# An antibody interface on a DUF504 protein

The surface covered by this antibody Fv combined strands, a short loop and neighbouring helices, with charged side chains set around hydrophobic ones. It belonged to a DUF504 domain-containing protein from Candidatus Thermoplasmatota.

Target sequence: MVFPREVLNELRWHPTRSLDKAEITYEHRGAPGDVQVISGSEIVELGRSFFGTEESKIPYHRIRKIRLLGEKGETDKIWEFSP

Starting design: VH: EVQLVESGGSVVQPGRALRLSCAASGITFSINDMYWVRQAPGKGLEWLGYIFGRSGRTYYADSVKGRFTISRDNSKNTLYLQMNSLRIEDTAVYYCAKEYSDQELSPGNDDVWGQGTTVTVSS VL: QSVLTQPRSVSGSPGQSVTISCTGTSSDVGAIDFVSWYQQHPGKAPKFMIYDDNRRASGVPDRFSGSKSGNTASLIISGLQAEDEADYYCSSIDSNNTDVFGGGTQLTVL

Backbone model:
């Protein structure tokens, strides 16, 4: 079992992968389907309990899925997380 | 031992500015995210804002957005709260705090709060 | 107004158990995320007690426990002692990613 922060950090520093190629799905009540999907390129900081975007700090435990895209837009890998 | 010590609280008139400091020791300050909370006399706790350790990116409660600014100087292990256009309702004890971590089981992952510094805004 | 509702006061006798509740105002707006609990004695800074709904901070006695069910979190204090007399605050993050505190609960030990 890995934590969402560990996955995001690995993608950020990985020699051949990129956080910019990740889609992050996190719980956001009130949004369609109660989730938001953002690109890893929208992350301005990976903090200790929160990741930050330009507008918000979001707790890591709200992350439900991280999807890494390949060079042609195909799914390379998926991590799924339970609440 | 992690220690946070606030200073700079005083009695000021409405419309004035004041800067609070929070000196940290016993932690690697530059990687720790920090926040400010206040407590008006006889009232509960109110979160004011948050600052990331590495980027210095900040987020504020609506009640203080535009008037208060959080900053940090990692070379001095010090967190700041700049308070402008002070109002009587800003009268409170102000606490700085270190954010806990929910993504790791490492030493120093608990919240730590300072003892507070008192700001009184009166005419 | 706080999006986290706590009772104003709770009381119990030494050796008994008490429960302090913390309820979001609605599942769509006031939905509570992971809850932390703080203890504050008069004239003192708040002390970090429980995080992530049910985990104890370092040095907190195991008679303090936390739980959450639906939109309500609970702090349970068993084996009540005189020194437990204090104010207790819950905190969480609302659906707008804003940190919030409950209004606080005064615990009296009779």

All structures and effects on binding were computed, not measured. Antibody residues are numbered sequentially along each chain, and each mutant was compared with the running best, initially the starting design.

## The heavy-chain loops

The first mutant was heavy-chain Ile31Trp + Ser101Trp + Asp102Leu. Ile31 had grazed the target's Arg48, Ser101 had hydrogen-bonded to that arginine's backbone, and Asp102 to the target's His61. The combination was expected to hurt badly. No reliable pose emerged, perhaps because two bulky rings were hard to accommodate.

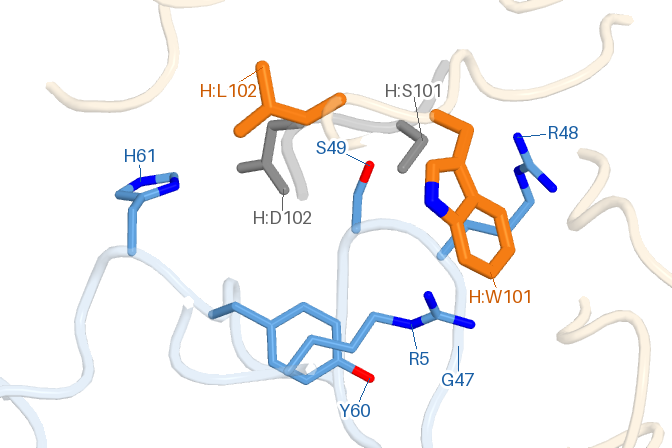
Heavy-chain Ser101Trp + Asp102Leu laid onto the earlier pose near target Arg48 and His61, with old side chains gray, new ones orange and target residues blue. Here and below, any dashes link polar atoms that lie close in one sampled model; the text goes by what most predictions agree on, which may be fewer bonds.

Heavy-chain Arg57Lys + Tyr100Glu + Asp102Ile altered a salt bridge to the target's Glu54, a backbone hydrogen bond to its Ser49 and the bond to its His61. This set was expected to help and became the running best. In a shifted pose, Lys57 kept the bridge and also touched target Val44, Glu100 lay against target Arg48, and Ile102 met target Leu46. Heavy-chain Glu99 gained a salt bridge to that arginine. Better matching of charge and hydrophobic surface probably contributed, though no replacement was isolated.

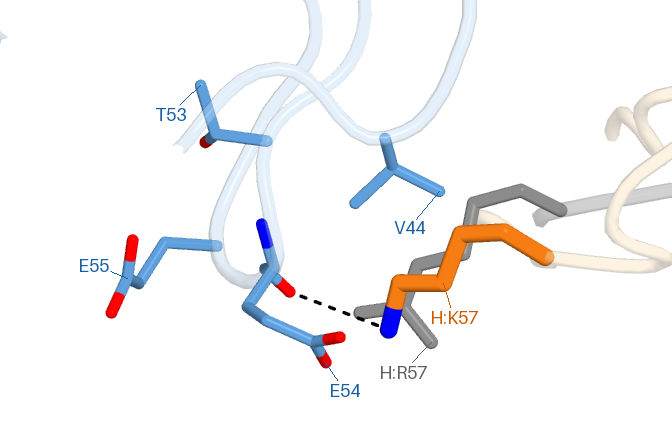
Heavy-chain Arg57Lys beside target Val44 and Glu54.

## Around the target's Arg48 and Arg62

Heavy-chain Glu99Asp + Ile102Thr came with light-chain Asp33Met. The old residues had, respectively, paired with target Arg48, packed against target Leu46, and bonded to target His61 and Arg62. The model expected this to hurt considerably. Asp99 and Thr102 scarcely reached the target, while Met33 retained only packing. Shortening one acid and removing another apparently sacrificed salt bridges to both arginines.

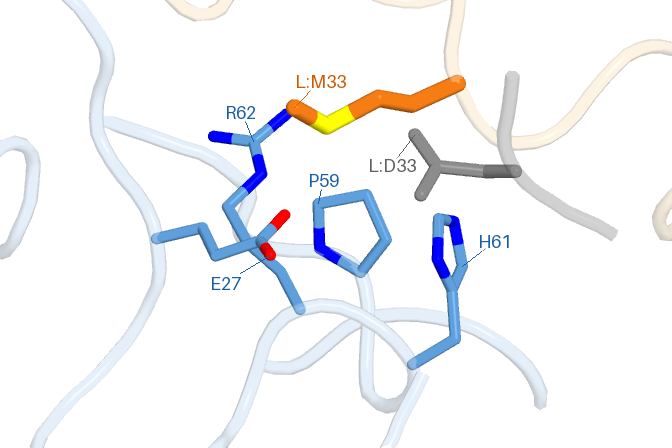
Light-chain Asp33Met near target Pro59, His61 and Arg62.

Heavy-chain Ile102Glu + light-chain Ser95Gly changed the contact with target Leu46 and a glancing one with target Arg62. The pair was expected to hurt. Gly95 still brushed the arginine, but Glu102 only grazed target Arg5, suggesting that hydrophobic packing had been surrendered without a charge pair in return.

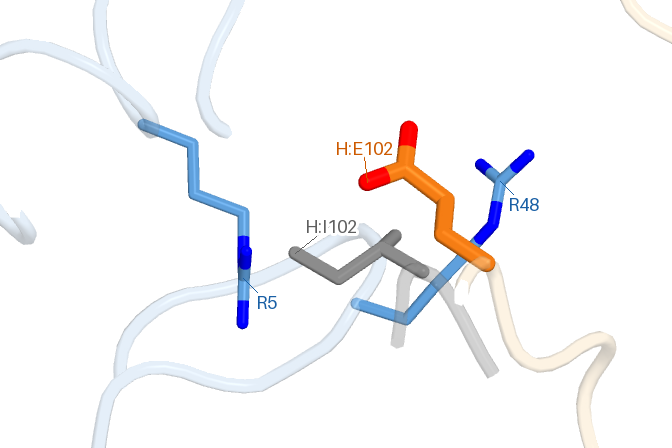
Heavy-chain Ile102Glu near target Arg5 and Arg48, with the old binder laid onto the new pose.

Heavy-chain Glu100Phe was combined with light-chain Ala31Leu + Asp94Tyr. Glu100 had rested on target Arg48, Ala31 had no steady partner, and the Asp94 backbone had bonded to target Arg62. These were expected to hurt greatly. Phe100 still packed on Arg48 and the Leu31 backbone bonded to Arg62, but Tyr94 and light-chain Asn97 lost their bonds to it. Removing acids beside arginines was a plausible cost.

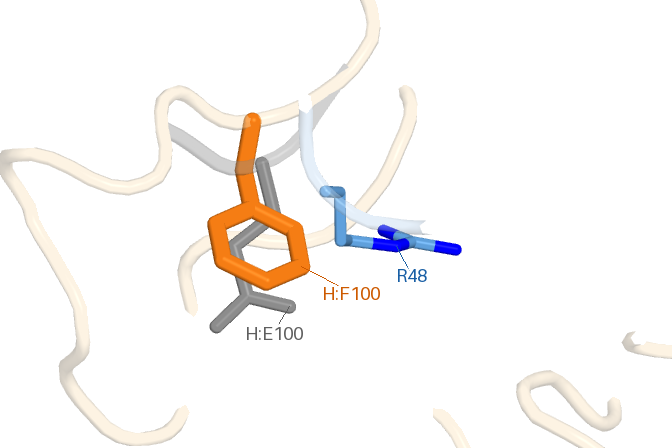
Heavy-chain Glu100Phe beside target Arg48.

## The strand face

In heavy-chain Tyr50Lys + Ile102Val + light-chain Asp99Glu, the tyrosine had covered target Phe50 and Lys57, the isoleucine had touched target Leu46, and the aspartate had paired with target Lys57. The mutant was expected to hurt severely. Its pose was uncertain, but exchanging an aromatic ring for a positive charge beside a lysine seemed unfavorable.

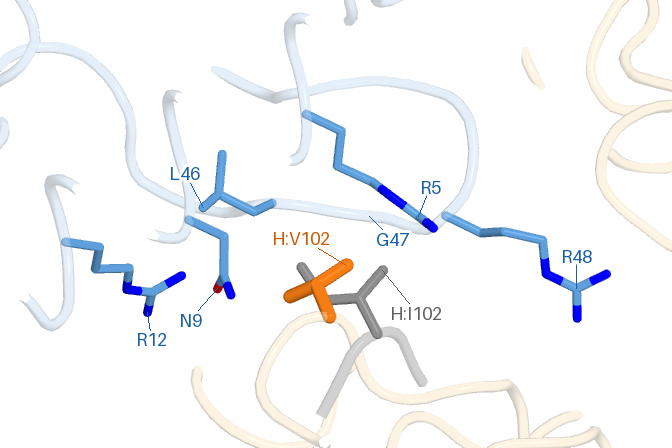
Heavy-chain Ile102Val near target Arg5, Leu46 and Arg48.

Heavy-chain Phe52His + Ser55Ala replaced a ring lying across target Glu45, Phe50 and Gly52, and a serine hydrogen-bonded to that glutamate. Again the changes were expected to hurt a great deal. The model could not place the antibody confidently, possibly because the ring became more polar while the serine hydroxyl vanished.

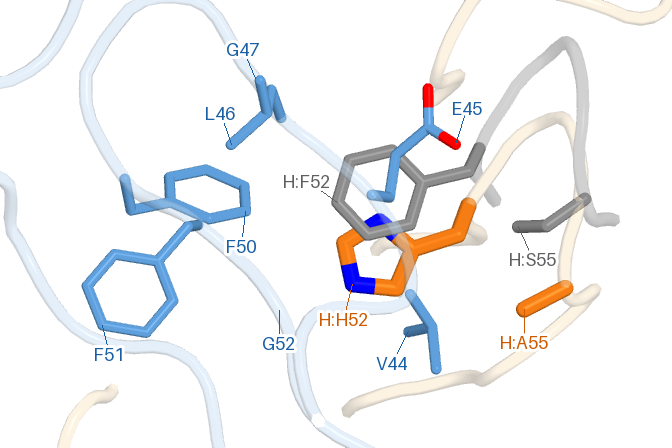
Heavy-chain Phe52His + Ser55Ala near target Glu45, Phe50 and Gly52.

Heavy-chain Phe52Tyr + Arg54Asn changed the same ring and an arginine that had packed against target Glu45 and bonded to it through the backbone. This too was expected to hurt sharply. Without a dependable pose, the added hydroxyl and the lost positive charge both remained suspects.

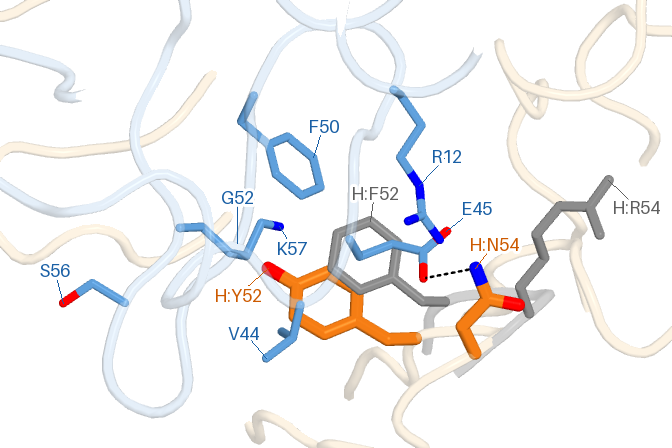
Heavy-chain Phe52Tyr + Arg54Asn near target Glu45, Phe50 and Gly52.

## The flanking basic residues

Light-chain Asp33Asn + Ser95Asn modified an acid bonded to target His61 and Arg62, and a serine that had skimmed that arginine. The two were expected to hurt. Asn95 gained a hydrogen bond to Arg62, but Asn33 merely packed on His61. The neutral bond apparently did not repay the missing salt bridge.

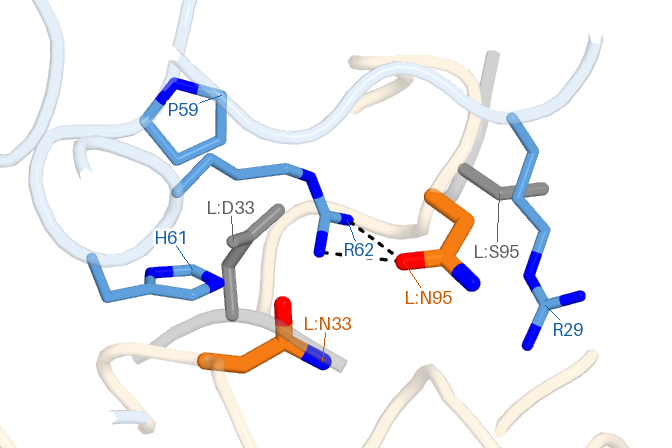
Light-chain Asp33Asn + Ser95Asn near target His61 and Arg62.

Heavy-chain Glu99Ser + Ile102Leu revisited the partners of target Arg48 and Leu46, and was expected to hurt. Ser99 made no lasting contact, Leu102 moved to target Gly47, and heavy-chain Asp111 also lost its bridge to Arg48. Weaker charge pairing was a likely cause, although side-chain shape at 102 may have mattered too.

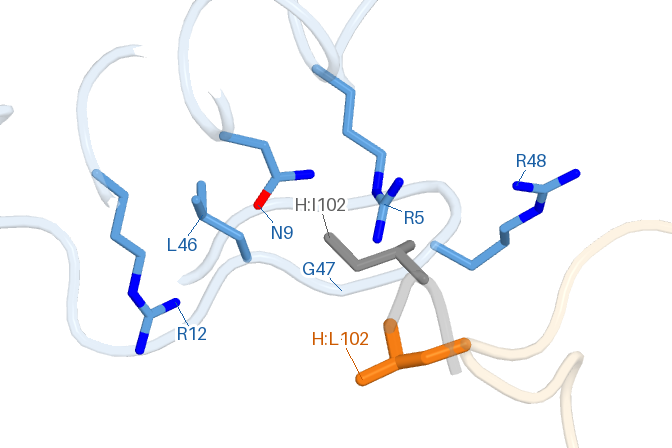
Heavy-chain Ile102Leu near target Leu46, Gly47 and Arg48.

## Contacts along the strands

Heavy-chain Arg54Ser + light-chain Asp99Tyr replaced the arginine against target Glu45 and the acid paired with target Lys57. Together they were expected to hurt heavily. No trustworthy pose was found, perhaps because each removed a charge complementary to the target.

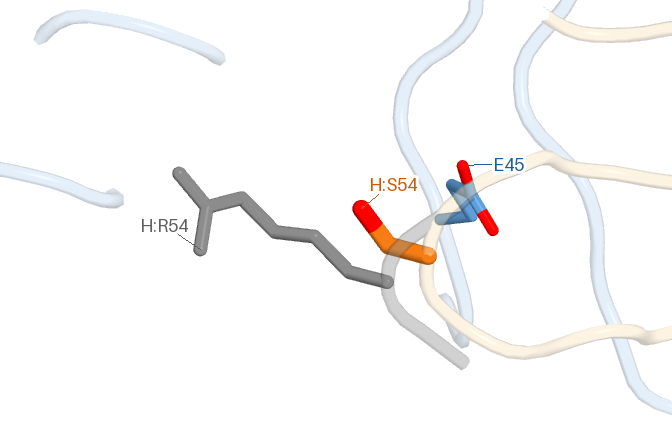
Heavy-chain Arg54Ser beside target Glu45.

Heavy-chain Tyr50Phe + Lys57Arg + Tyr59Arg involved the ring over target Phe50, the bridge to target Glu54, and a tyrosine that had bonded to the target's Thr53 backbone and lain along its residues 55 to 57. The trio was expected to hurt markedly, and its pose was unresolved. Since Arg57 had formed the bridge in the starting design, suspicion fell more on the tyrosine replacements.

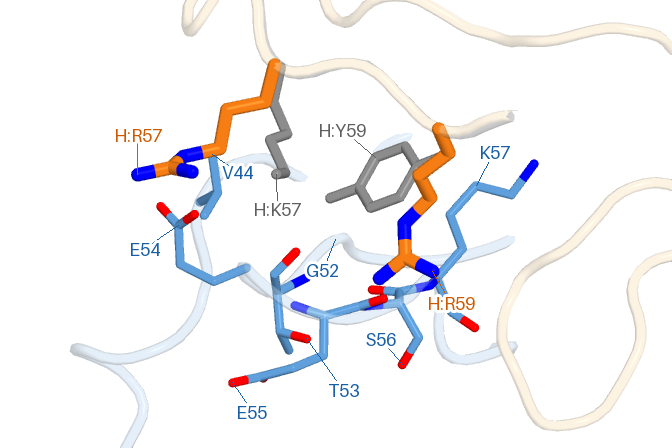
Heavy-chain Lys57Arg + Tyr59Arg laid onto the earlier pose near target Thr53, Glu54 and Lys57.

## The helix beside the third heavy-chain loop

Heavy-chain Ser101Asp + Gln103Glu changed a serine now without a steady contact and a glutamine that barely reached target Arg12 and Trp13. The pair was expected to help and was carried forward as the running best. Asp101 remained unengaged, whereas Glu103 formed a salt bridge with Arg12. Charging a similarly sized side chain probably turned proximity into attraction.

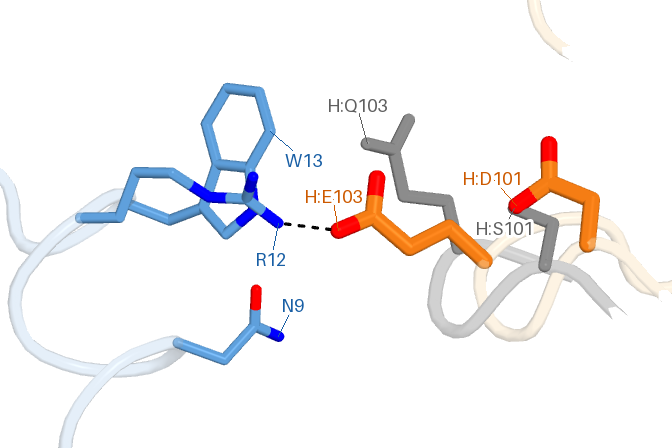
Heavy-chain Gln103Glu + Ser101Asp near target Asn9, Arg12 and Trp13.

## The target's Glu45 and its neighbours

Heavy-chain Asp33Asn + light-chain Asp99Ser removed one acid close to the like-charged target Glu45 and another paired with target Lys57. The result was expected to hurt substantially. Asn33 only brushed the target, Ser99 offered Lys57 just a hydrogen bond, and heavy-chain Glu99 lost its bridge to target Arg48. These losses seemingly outweighed any relief from repulsion.

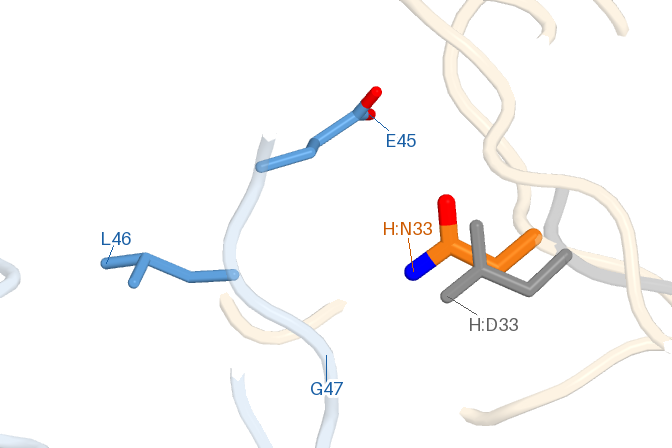
Heavy-chain Asp33Asn near target Glu45, Leu46 and Gly47.

Heavy-chain Asp33Asn was then paired with light-chain Tyr51Glu, at a framework position that had packed on target Arg48. This version was expected to help, and it became the running best. Asn33 bonded to the target's Leu46 backbone, while Glu51 formed a salt bridge with target Arg48 and a hydrogen bond with target Ser49. Heavy-chain Glu99 again lost its bridge, but here another acid took over. The contrast with the preceding mutant suggested that the light-chain charges made the difference.

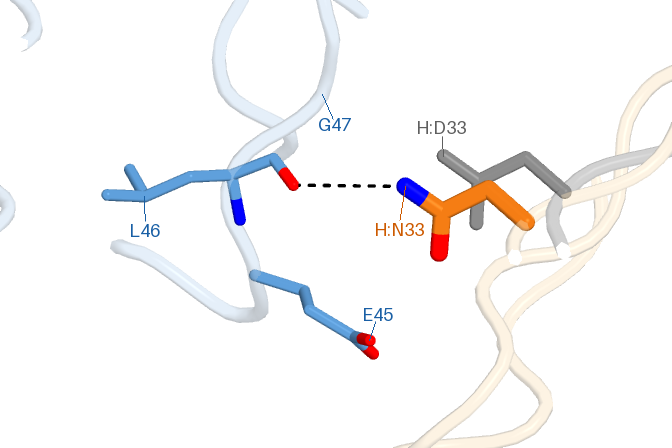
Heavy-chain Asp33Asn beside target Glu45, Leu46 and Gly47.

Heavy-chain Phe52Tyr was joined by light-chain Asp28Asn + Asp94Arg. The phenylalanine had covered target Glu45, Leu46, Phe50 and Gly52, and the aspartate backbones had bonded to target Arg29 and Arg62, respectively. The set was expected to hurt strongly. Tyr52 kept only Glu45, and neither new light-chain residue held a contact. The hydroxyl may have disturbed a close fit, while Arg94 brought positive charge toward an arginine.

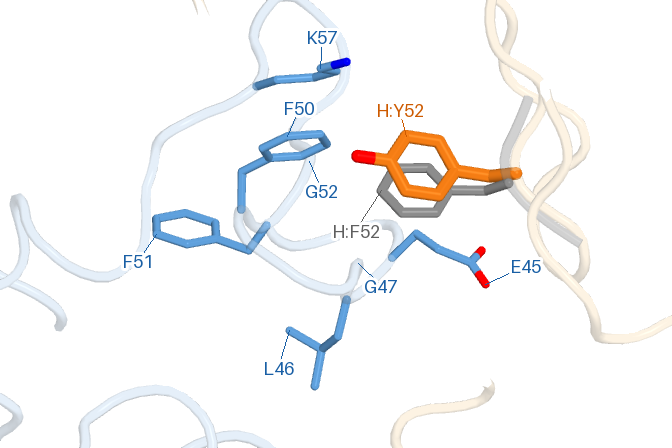
Heavy-chain Phe52Tyr near target Glu45, Leu46, Phe50 and Gly52.

## The assembled interface

The best design carried heavy-chain Asp33Asn + Arg57Lys + Tyr100Glu + Ser101Asp + Asp102Ile + Gln103Glu and light-chain Tyr51Glu. It was expected to bind far better than the start, with a confidently modelled interface.

Best design: VH: EVQLVESGGSVVQPGRALRLSCAASGITFSINNMYWVRQAPGKGLEWLGYIFGRSGKTYYADSVKGRFTISRDNSKNTLYLQMNSLRIEDTAVYYCAKEEDIEELSPGNDDVWGQGTTVTVSS VL: QSVLTQPRSVSGSPGQSVTISCTGTSSDVGAIDFVSWYQQHPGKAPKFMIEDDNRRASGVPDRFSGSKSGNTASLIISGLQAEDEADYYCSSIDSNNTDVFGGGTQLTVL

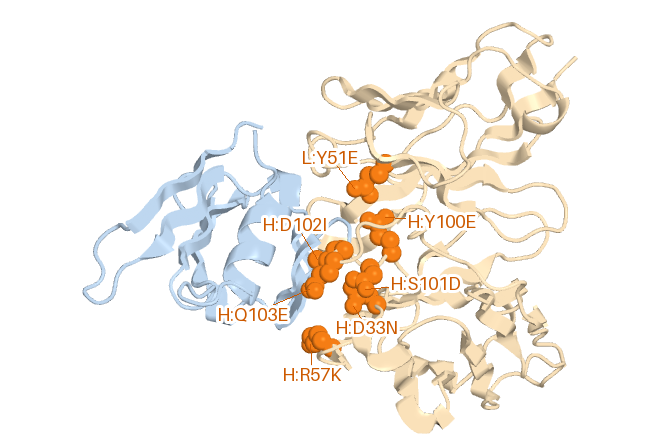
The whole final complex, with the target pale blue, the binder pale orange and side chains differing from the start as orange spheres.

The predictions favored an aromatic centre: heavy-chain Tyr50, Phe52 and Tyr59 over the strands bearing target Phe50 and Lys57, with heavy-chain Ile102 against target Leu46. Around it they favored acids facing basic residues: heavy-chain Glu103 for target Arg12, heavy-chain Asp111 and light-chain Glu51 for target Arg48, light-chain Asp99 for target Lys57, and light-chain Asp33 for target Arg62. The target's acidic edge suited heavy-chain Lys57 at Glu54, and heavy-chain Arg54, Ser55 and a neutral Asn33 around Glu45.

The predictions disfavored mutants that altered the central rings, shortened or neutralized salt-bridging acids, or put positive charge near the target's basic residues. Because replacements were always tested together, these preferences remained inferences about individual positions.